The starting design is a 121-residue nanobody modelled against a four helix bundle protein from Flavobacteriaceae. It sits on a largely helical surface of the target, held mainly by CDR2 and CDR3, with some help from CDR1 and the framework. Every structure and binding outcome described here comes from computational prediction, and none is measured.

Target sequence: MTSAELEYRLIDFAVGCIKLTKTVVKSFAAEHMSGQLIRSSTSSALNYSESIGASSYRDYINKMQICLKELRESKTNLIIQSKSDFYEDNKATEYLIEEANELVKIFSKSIATSKQNNKKI

Starting nanobody sequence: EVQLVESGGGLVQPGGSLRLSCAASGSIRIIAFMAWYRQAPGKGRELVAGIFPSGLEAYADSVKGRFTISRDNAKNTLYLQMNSLRPEDTAVYYCAFRILTEGRILSSYYWGQGTLVTVSS

Backbone model:
């Protein structure tokens, strides 16, 4: 998977999260959690786009670690929403949880691989 | 269990057009990504165009403005309209669906067997 493909995948994830918030059963908790989800999911995509243009290895790793942090936050938020009955139909939430989980694994492995490759320099 | 069948390939002159189709059959849970990839002789497989559940479309830079991806969700069919074809577009074109698997680790990619597109005078 190329960096361009991963960037598009993160954008799609953020767009999916935004669209999900339009279907939430209205409540204070739902509005609060939806706002947090939009922030974290969009932040992951934005930071990855910045990592493509990183000026150094350290800058790249820092931005990648932010992506991972925001994806973990998004995943946990989605799980909380799913278990709190925010939606009449949970299919979209289940998809986004599974996608978030895959993205977390991809970023965890990419960061680990990048650190291993850089140790000898 | 999931089978993808491509059609529409062939021989065409430079500047010509082709329309590829990909029909999916079998038991399909959730389609997370639908795409066309291509592989030219002696080269790796590359993404040509993809469409995400959100409706977001991704195109390789080399095909932007010339190729259009589309889908018919009712028929589980993916299309690629290829216009202004060039000799460098010569490749085997593969349809691919990323499908979420029930309660499992990661989504799985399903691939067609490919359809040959040759652009030559």
């Amino acid at each position: 998977m190329t960096s361009a493909e991963l960037e598009y995948r993160l954008i799609d994830f953020a767009v999916g999260c935004i669209k999900l918030t339009k279907t939430v059963v209205k409540s204070f908790a739902a509005e609060h959690m939806s706002g947090q989800l939009i922030r974290s999911s969009t932040s992951s995509a934005l930071n990855y786009s910045e990592s493509i243009g990183a000026s150094s290895y350290r800058d790249y790793i820092n931005k990648m670690q932010i992506c991972l942090k925001e994806l973990r936050e998004s995943k946990t938020n989605l799980i909380i929403q799913s278990k709190s009955d925010f939606y009449e139909d949970n299919k979209a939430t289940e998809y986004l949880i599974e996608e978030a989980n895959e993205l977390v694994k991809i970023f965890s492995k990419s960061i680990a691989t990048s650190k291993q490759n850089n140790k000898k320099i | 269990e999931v089978q993808l069948v491509e059609s529409g390939g062939g021989l065409v002159q430079p500047g010509g057009s082709l329309r590829l189709s990909c029909a999916a059959s079998g038991s399909i849970r959730i389609i997370a990504f639908m795409a066309w990839y291509r592989q030219a002789p002696g080269k790796g497989r590359e993404l040509v165009a993809g469409i995400f559940p959100s409706g977001l479309e991704a195109y390789a830079d080399s095909v932007k403005g010339r190729f259009t991806i589309s889908r018919d969700n009712a028929k589980n069919t993916l299309y690629l309209q290829m216009n202004s074809l060039r000799p460098e577009d010569t490749a085997v074109y593969y349809c691919a669906f990323r499908i979420l698997t029930e309660g499992r680790i990661l989504s799985s990619y399903y691939w067609g067997q490919g359809t040959l597109v040759t652009v030559s005078s």

Residues are numbered sequentially along each chain, not by an antibody scheme. In CDR2, binder F52, S54, L56 and A58 cover the stretch from target Y8 to K19, while binder P53 rests against target Y95. In CDR3, binder R98, L100, L106 and S107 meet the stretch from target Y95 to K105, which includes the acidic E98, E99 and E102.

The first round changes L to I at position 106 in CDR3, and predicted binding stays where it was. The leucine lies against target E102 and K105, whereas the isoleucine only grazes them. This looser fit appears to cost little, and the leucine stays.

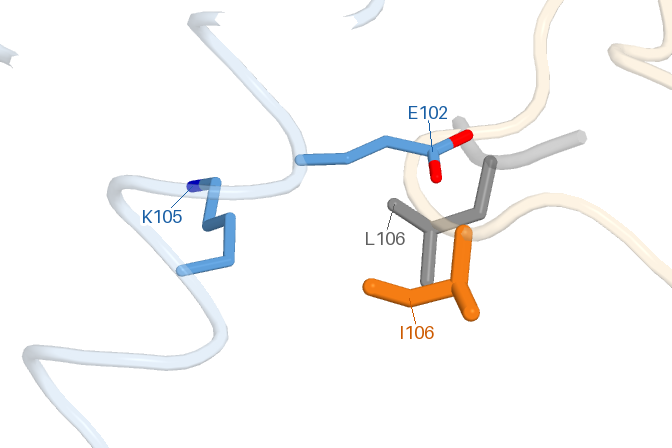
L to I at position 106 with target E102 and K105, showing the old side chain in gray, the new one in orange and target residues in blue. The close-ups each come from a single predicted structure, whose polar contacts are dashed; only those that persist from model to model count as bonds in the text.

The next variant combines S to K at position 54 with L to Y at position 106, and it is predicted to bind far less strongly than the starting design. The serine hydrogen bonds to target D12 and, through its backbone, to target D12 and K19. A long, positive lysine may not fit this snug site, but the variant has no reliable pose, and the tyrosine could also be responsible.

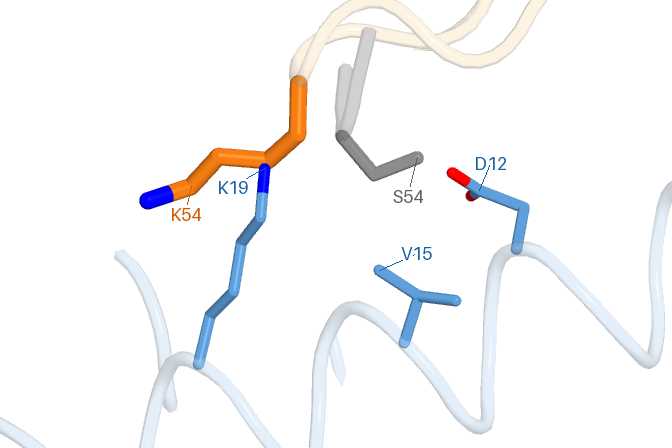
S to K at position 54, laid onto the earlier design's pose, with target D12, V15 and K19.

The mutant with R to E at position 98 in CDR3 should, by prediction, bind far less avidly. The arginine forms salt bridges with target E99 and E102, despite lying near target R9. Glutamate would turn that attraction into repulsion, which may be why no dependable binding arrangement emerges.

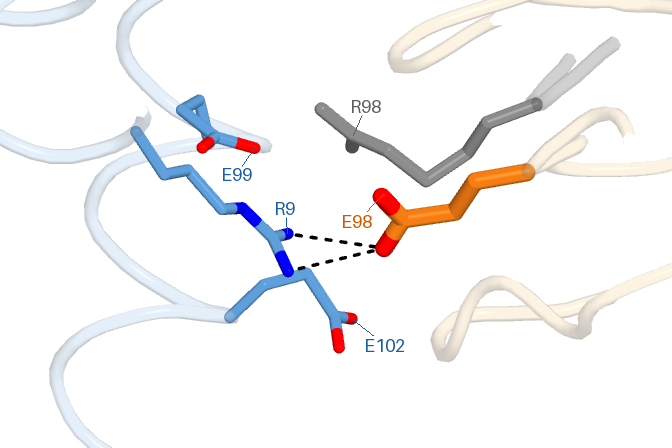
R to E at position 98 with target R9, E99 and E102.

If the binder is given P to S at position 53 and S to D at position 107, it is expected to bind much worse. The proline contacts target Y95 and probably stiffens CDR2, while the original serine hydrogen bonds to target E102. Aspartate would set a negative charge beside that glutamate. The variant cannot be placed with confidence, and neither mutation can be blamed separately.

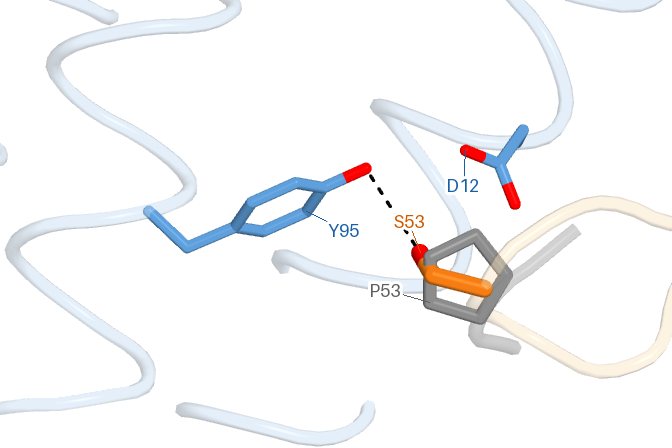
P to S at position 53 with target D12 and Y95.

The predicted effect of L to V at position 56 in CDR2 is an improvement. The leucine touches target Y8, I11 and D12, while the valine gives up Y8 and adds V15. A compact nonpolar side chain seems to sit better against target I11 and V15. This variant becomes the best design so far.

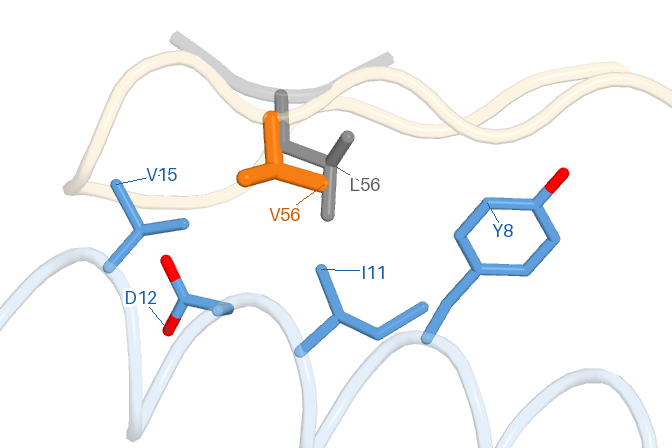
L to V at position 56 with target Y8, I11, D12 and V15.

With F to L at position 52 and R to L at position 98, modelled binding gets far worse. The pair removes both the ring that covers target Y8, R9 and D12 and the charge that pairs with target E99 and E102. Either loss could explain the lack of a credible pose.

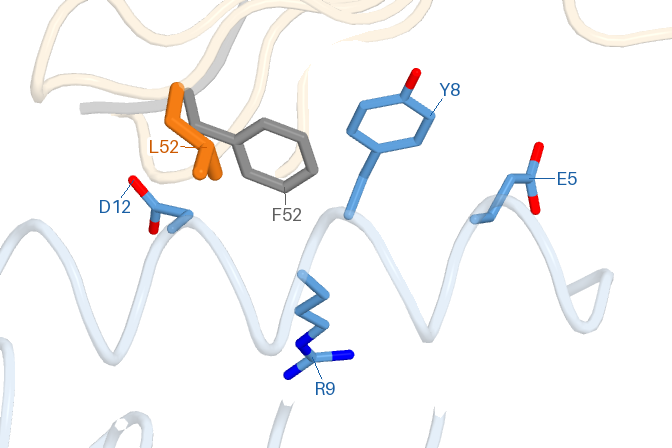
F to L at position 52, laid onto the earlier design's pose, with target E5, Y8, R9 and D12.

The variant with R to S at position 104 in CDR3 is computed to bind about as strongly as the best design so far. The arginine only brushes target K105, and the serine makes no lasting contact. Binder L100 also lets go of target Y95, with no evident penalty. The position appears peripheral, and the mutation is not kept.

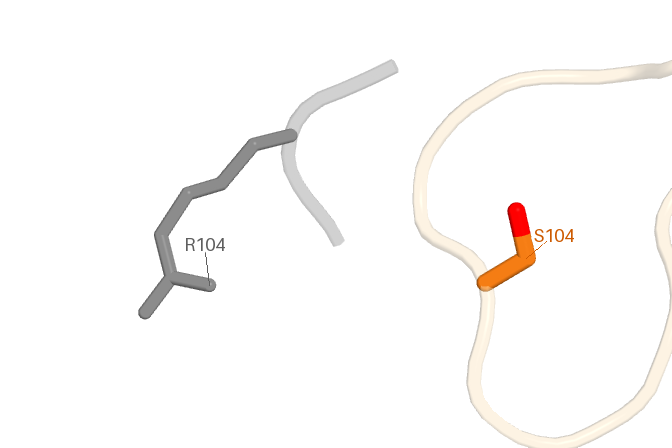
R to S at position 104, with the old binder laid onto the new pose and no target residue close enough to draw.

The mutant carrying P to M at position 53 and R to I at position 98 is expected to bind far less avidly. Methionine lacks the rigidity of the proline beside target Y95, and isoleucine cannot form the arginine's salt bridges. No trustworthy pose is found, and the two effects cannot be separated.

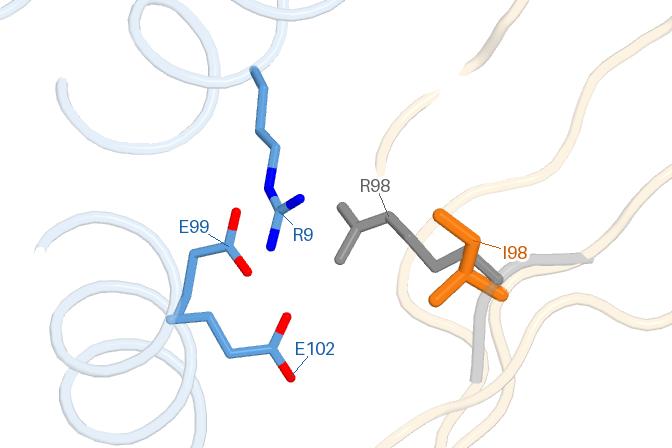
R to I at position 98, laid onto the earlier design's pose, with target R9, E99 and E102.

Given R to K at position 98, the binder is predicted to bind much worse. Lysine keeps the salt bridge to target E102 but loses the one to E99, and it remains near the positive target R9. The pose shifts, breaking contacts from binder R29 to target E98, binder L100 to target Y95 and binder L106 to target E102. Positive charge alone is apparently insufficient, so arginine's reach and flat guanidinium group may matter.

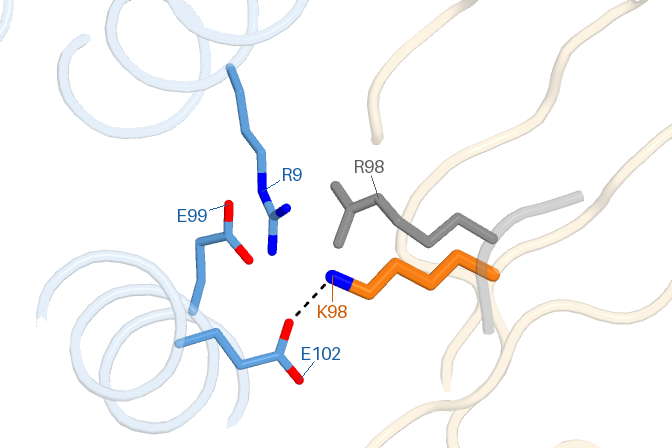
R to K at position 98 with target R9, E99 and E102.

The computed effect of A to F at position 58 in CDR2 is an improvement. Alanine reaches only target Y8, whereas phenylalanine spans target A4 and Y8, probably burying more nonpolar surface. Binder L100 also gains contact with target E98. The mutation is carried forward alongside V56.

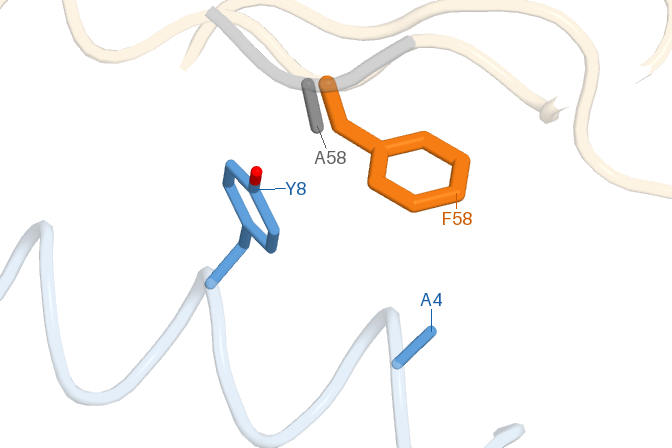
A to F at position 58 with target A4 and Y8.

When it comes to V to E at position 56, predicted binding gets far worse, and the model finds no convincing placement. Glutamate would put a charge against the nonpolar target I11 and V15, next to the like-charged D12. Both features plausibly count against it, and the valine stays.

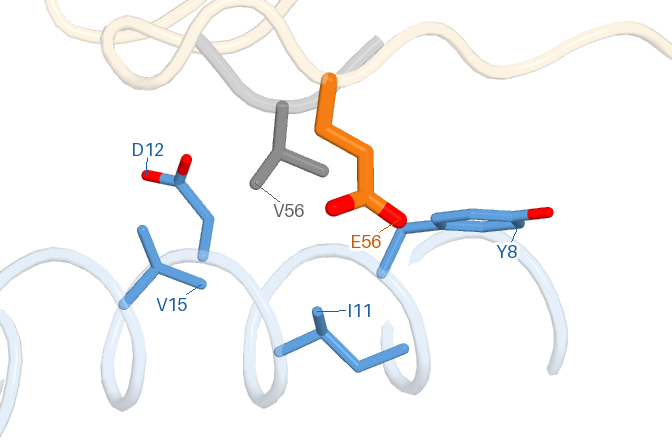
V to E at position 56 with target Y8, I11, D12 and V15.

The variant with L to R at position 100 and L to F at position 106, both in CDR3, is predicted to bind more strongly than the best design so far. The leucine at 100 touches target Y95 and E98. The arginine keeps E98 and forms salt bridges with target E99 and E102, although it comes close to target R9. At 106, the leucine by now contacts only target E102, and the phenylalanine extends to target K105.

Elsewhere, binder R98 loses its bridge to target E99, and binder S54 trades a hydrogen bond to the side chain of target D12 for bonds to the backbone of target D12 and G16. Better charge pairing and broader packing may both contribute, and both mutations are kept.

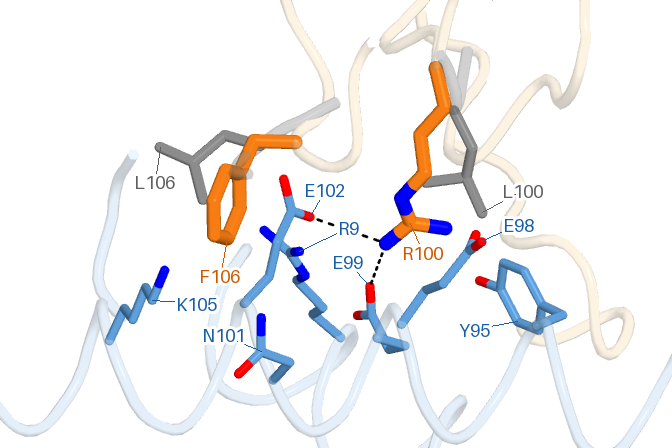
L to R at position 100 and L to F at position 106 with target R9, Y95, E98, E99, N101, E102 and K105.

The mutant with F to V at position 52 should bind far less avidly, according to the model, which cannot settle on a pose. Valine is probably too small to cover target Y8, R9 and D12. Because this mutation is made alone, it points directly to the importance of the phenylalanine.

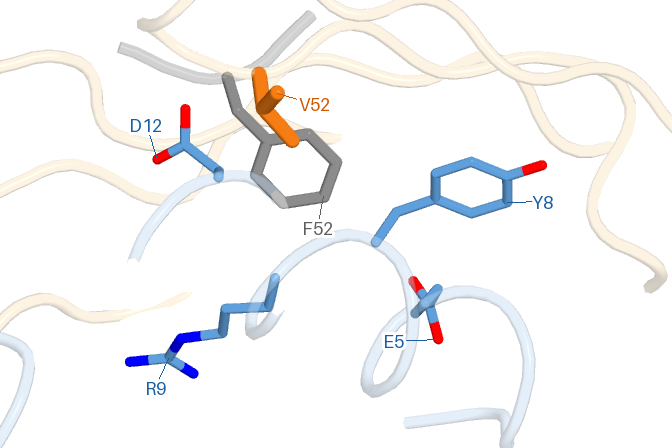
F to V at position 52 with target E5, Y8, R9 and D12.

If the binder is given A to S at position 32 in CDR1, it is expected to bind about the same. Both small side chains merely skim target Y95, and the loss of a backbone hydrogen bond from binder V56 to target D12 has little apparent effect. The alanine is retained.

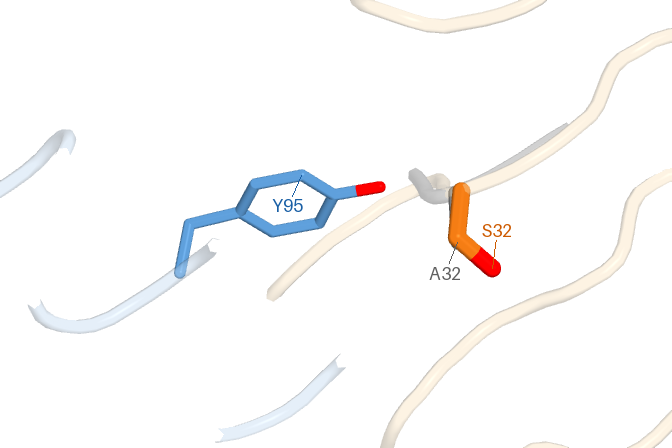
A to S at position 32 with target Y95.

The predicted effect of E to Y at position 57 in CDR2, together with E to P at position 102 in CDR3, is an improvement. Binder position 57 has only marginal contact with target Y8 before and after, and binder position 102 has no persistent contact. Binder S54 regains its hydrogen bond to target D12, while the salt bridge from binder R29 to target E98 and the backbone bond from binder V56 to target D12 are lost.

These contacts do not explain the gain. Removing negative charge near an acidic surface may help, as may stiffening CDR3 with proline. Both mutations are carried forward.

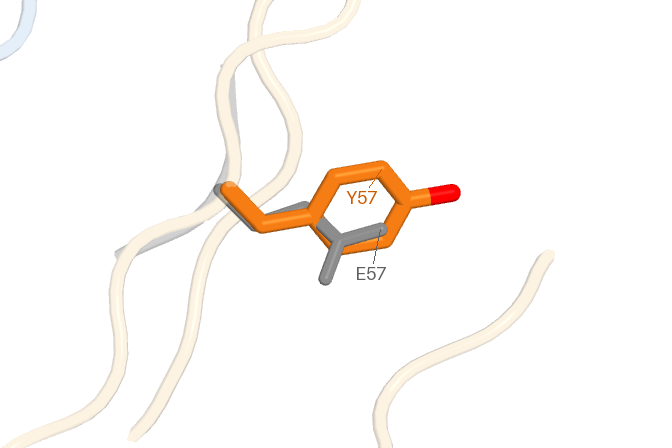
E to Y at position 57, with no target residue close enough to draw.

With R to K at position 98 in this new background, modelled binding gets far worse. The arginine now lies against target R9 and has no salt bridge. Lysine gives up that packing and gains a bridge to target E102, and binder A32, G55 and V56 pick up contacts. However, binder F33 and Y37 lose target E5, and binder S54 loses a hydrogen bond to target D12. This suggests that the arginine's shape helps seat the wider interface.

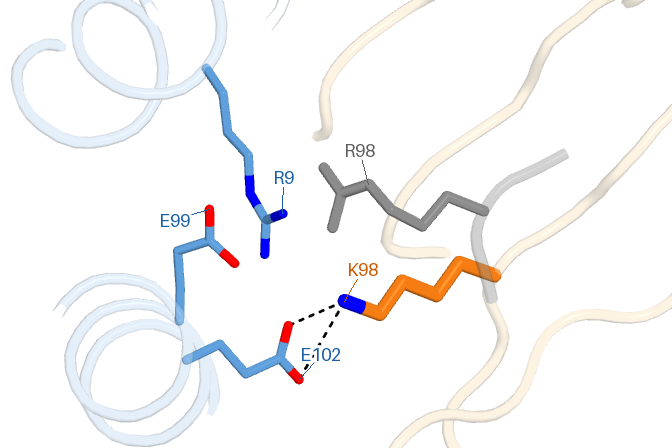
R to K at position 98 with target R9, E99 and E102.

The variant with Y to K at position 109 in CDR3 is predicted to bind less strongly than the best design so far. The tyrosine's hydrogen bond to target E5 becomes a salt bridge, and framework L47 loses its contact with that residue. Gains by binder R29, V56 and R100 do not compensate. A flexible lysine may support this site less well than the ring does, and the tyrosine stays.

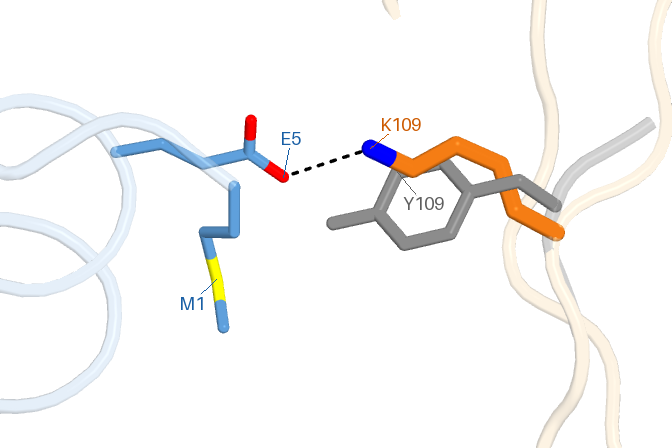
Y to K at position 109 with target M1 and E5.

The mutant with A to L at position 32 and I to D at position 105 is expected to bind less avidly. Leucine makes fuller contact with target Y95, but aspartate gives up the isoleucine's packing against target K105 and sits at the fringe of the like-charged target E102. The salt bridge to target E99 passes from binder R100 to R98, and binder R29 regains target E98. The aspartate is a plausible cause, though it is not tested alone, and neither mutation is kept.

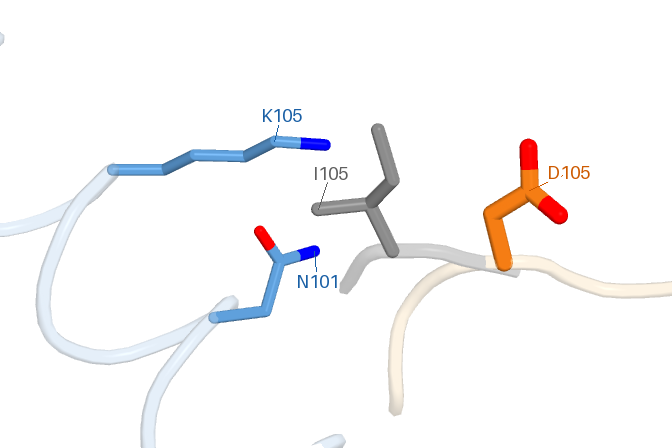
I to D at position 105 with target N101 and K105.

The best design overall carries V56, Y57, F58, R100, P102 and F106. It is predicted to bind far better than the starting design, with a confidently modelled interface.

Final nanobody sequence: EVQLVESGGGLVQPGGSLRLSCAASGSIRIIAFMAWYRQAPGKGRELVAGIFPSGVYFYADSVKGRFTISRDNAKNTLYLQMNSLRPEDTAVYYCAFRIRTPGRIFSSYYWGQGTLVTVSS

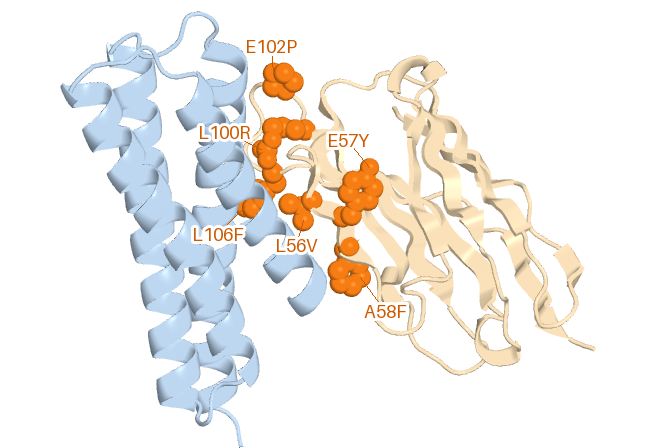
The final complex, with the target in pale blue, the binder in pale orange and side chains that differ from the start as orange spheres.

Against this target, the predictions favor a close-fitting CDR2: phenylalanine at 52 over target Y8, R9 and D12, a compact nonpolar residue at 56 against target I11 and V15, and an aromatic ring at 58 over target A4 and Y8. In CDR3, they favor arginine specifically at 98 and tyrosine at 109, which hydrogen bonds to target E5 along with framework Y37. They also favor two pairs whose members are not separated: arginine at 100, facing target E99 and E102, with phenylalanine at 106, and tyrosine at 57 with proline at 102.

Binder P53, S54, I105 and S107 appear worth preserving, although each is changed only alongside another residue. Small substitutions such as serine at binder position 32 or 104 make little predicted difference. The predictions argue against shrinking position 52, placing acidic side chains near target D12, E99 or E102, and substituting lysine at 98 or 109, even where it offers a salt bridge.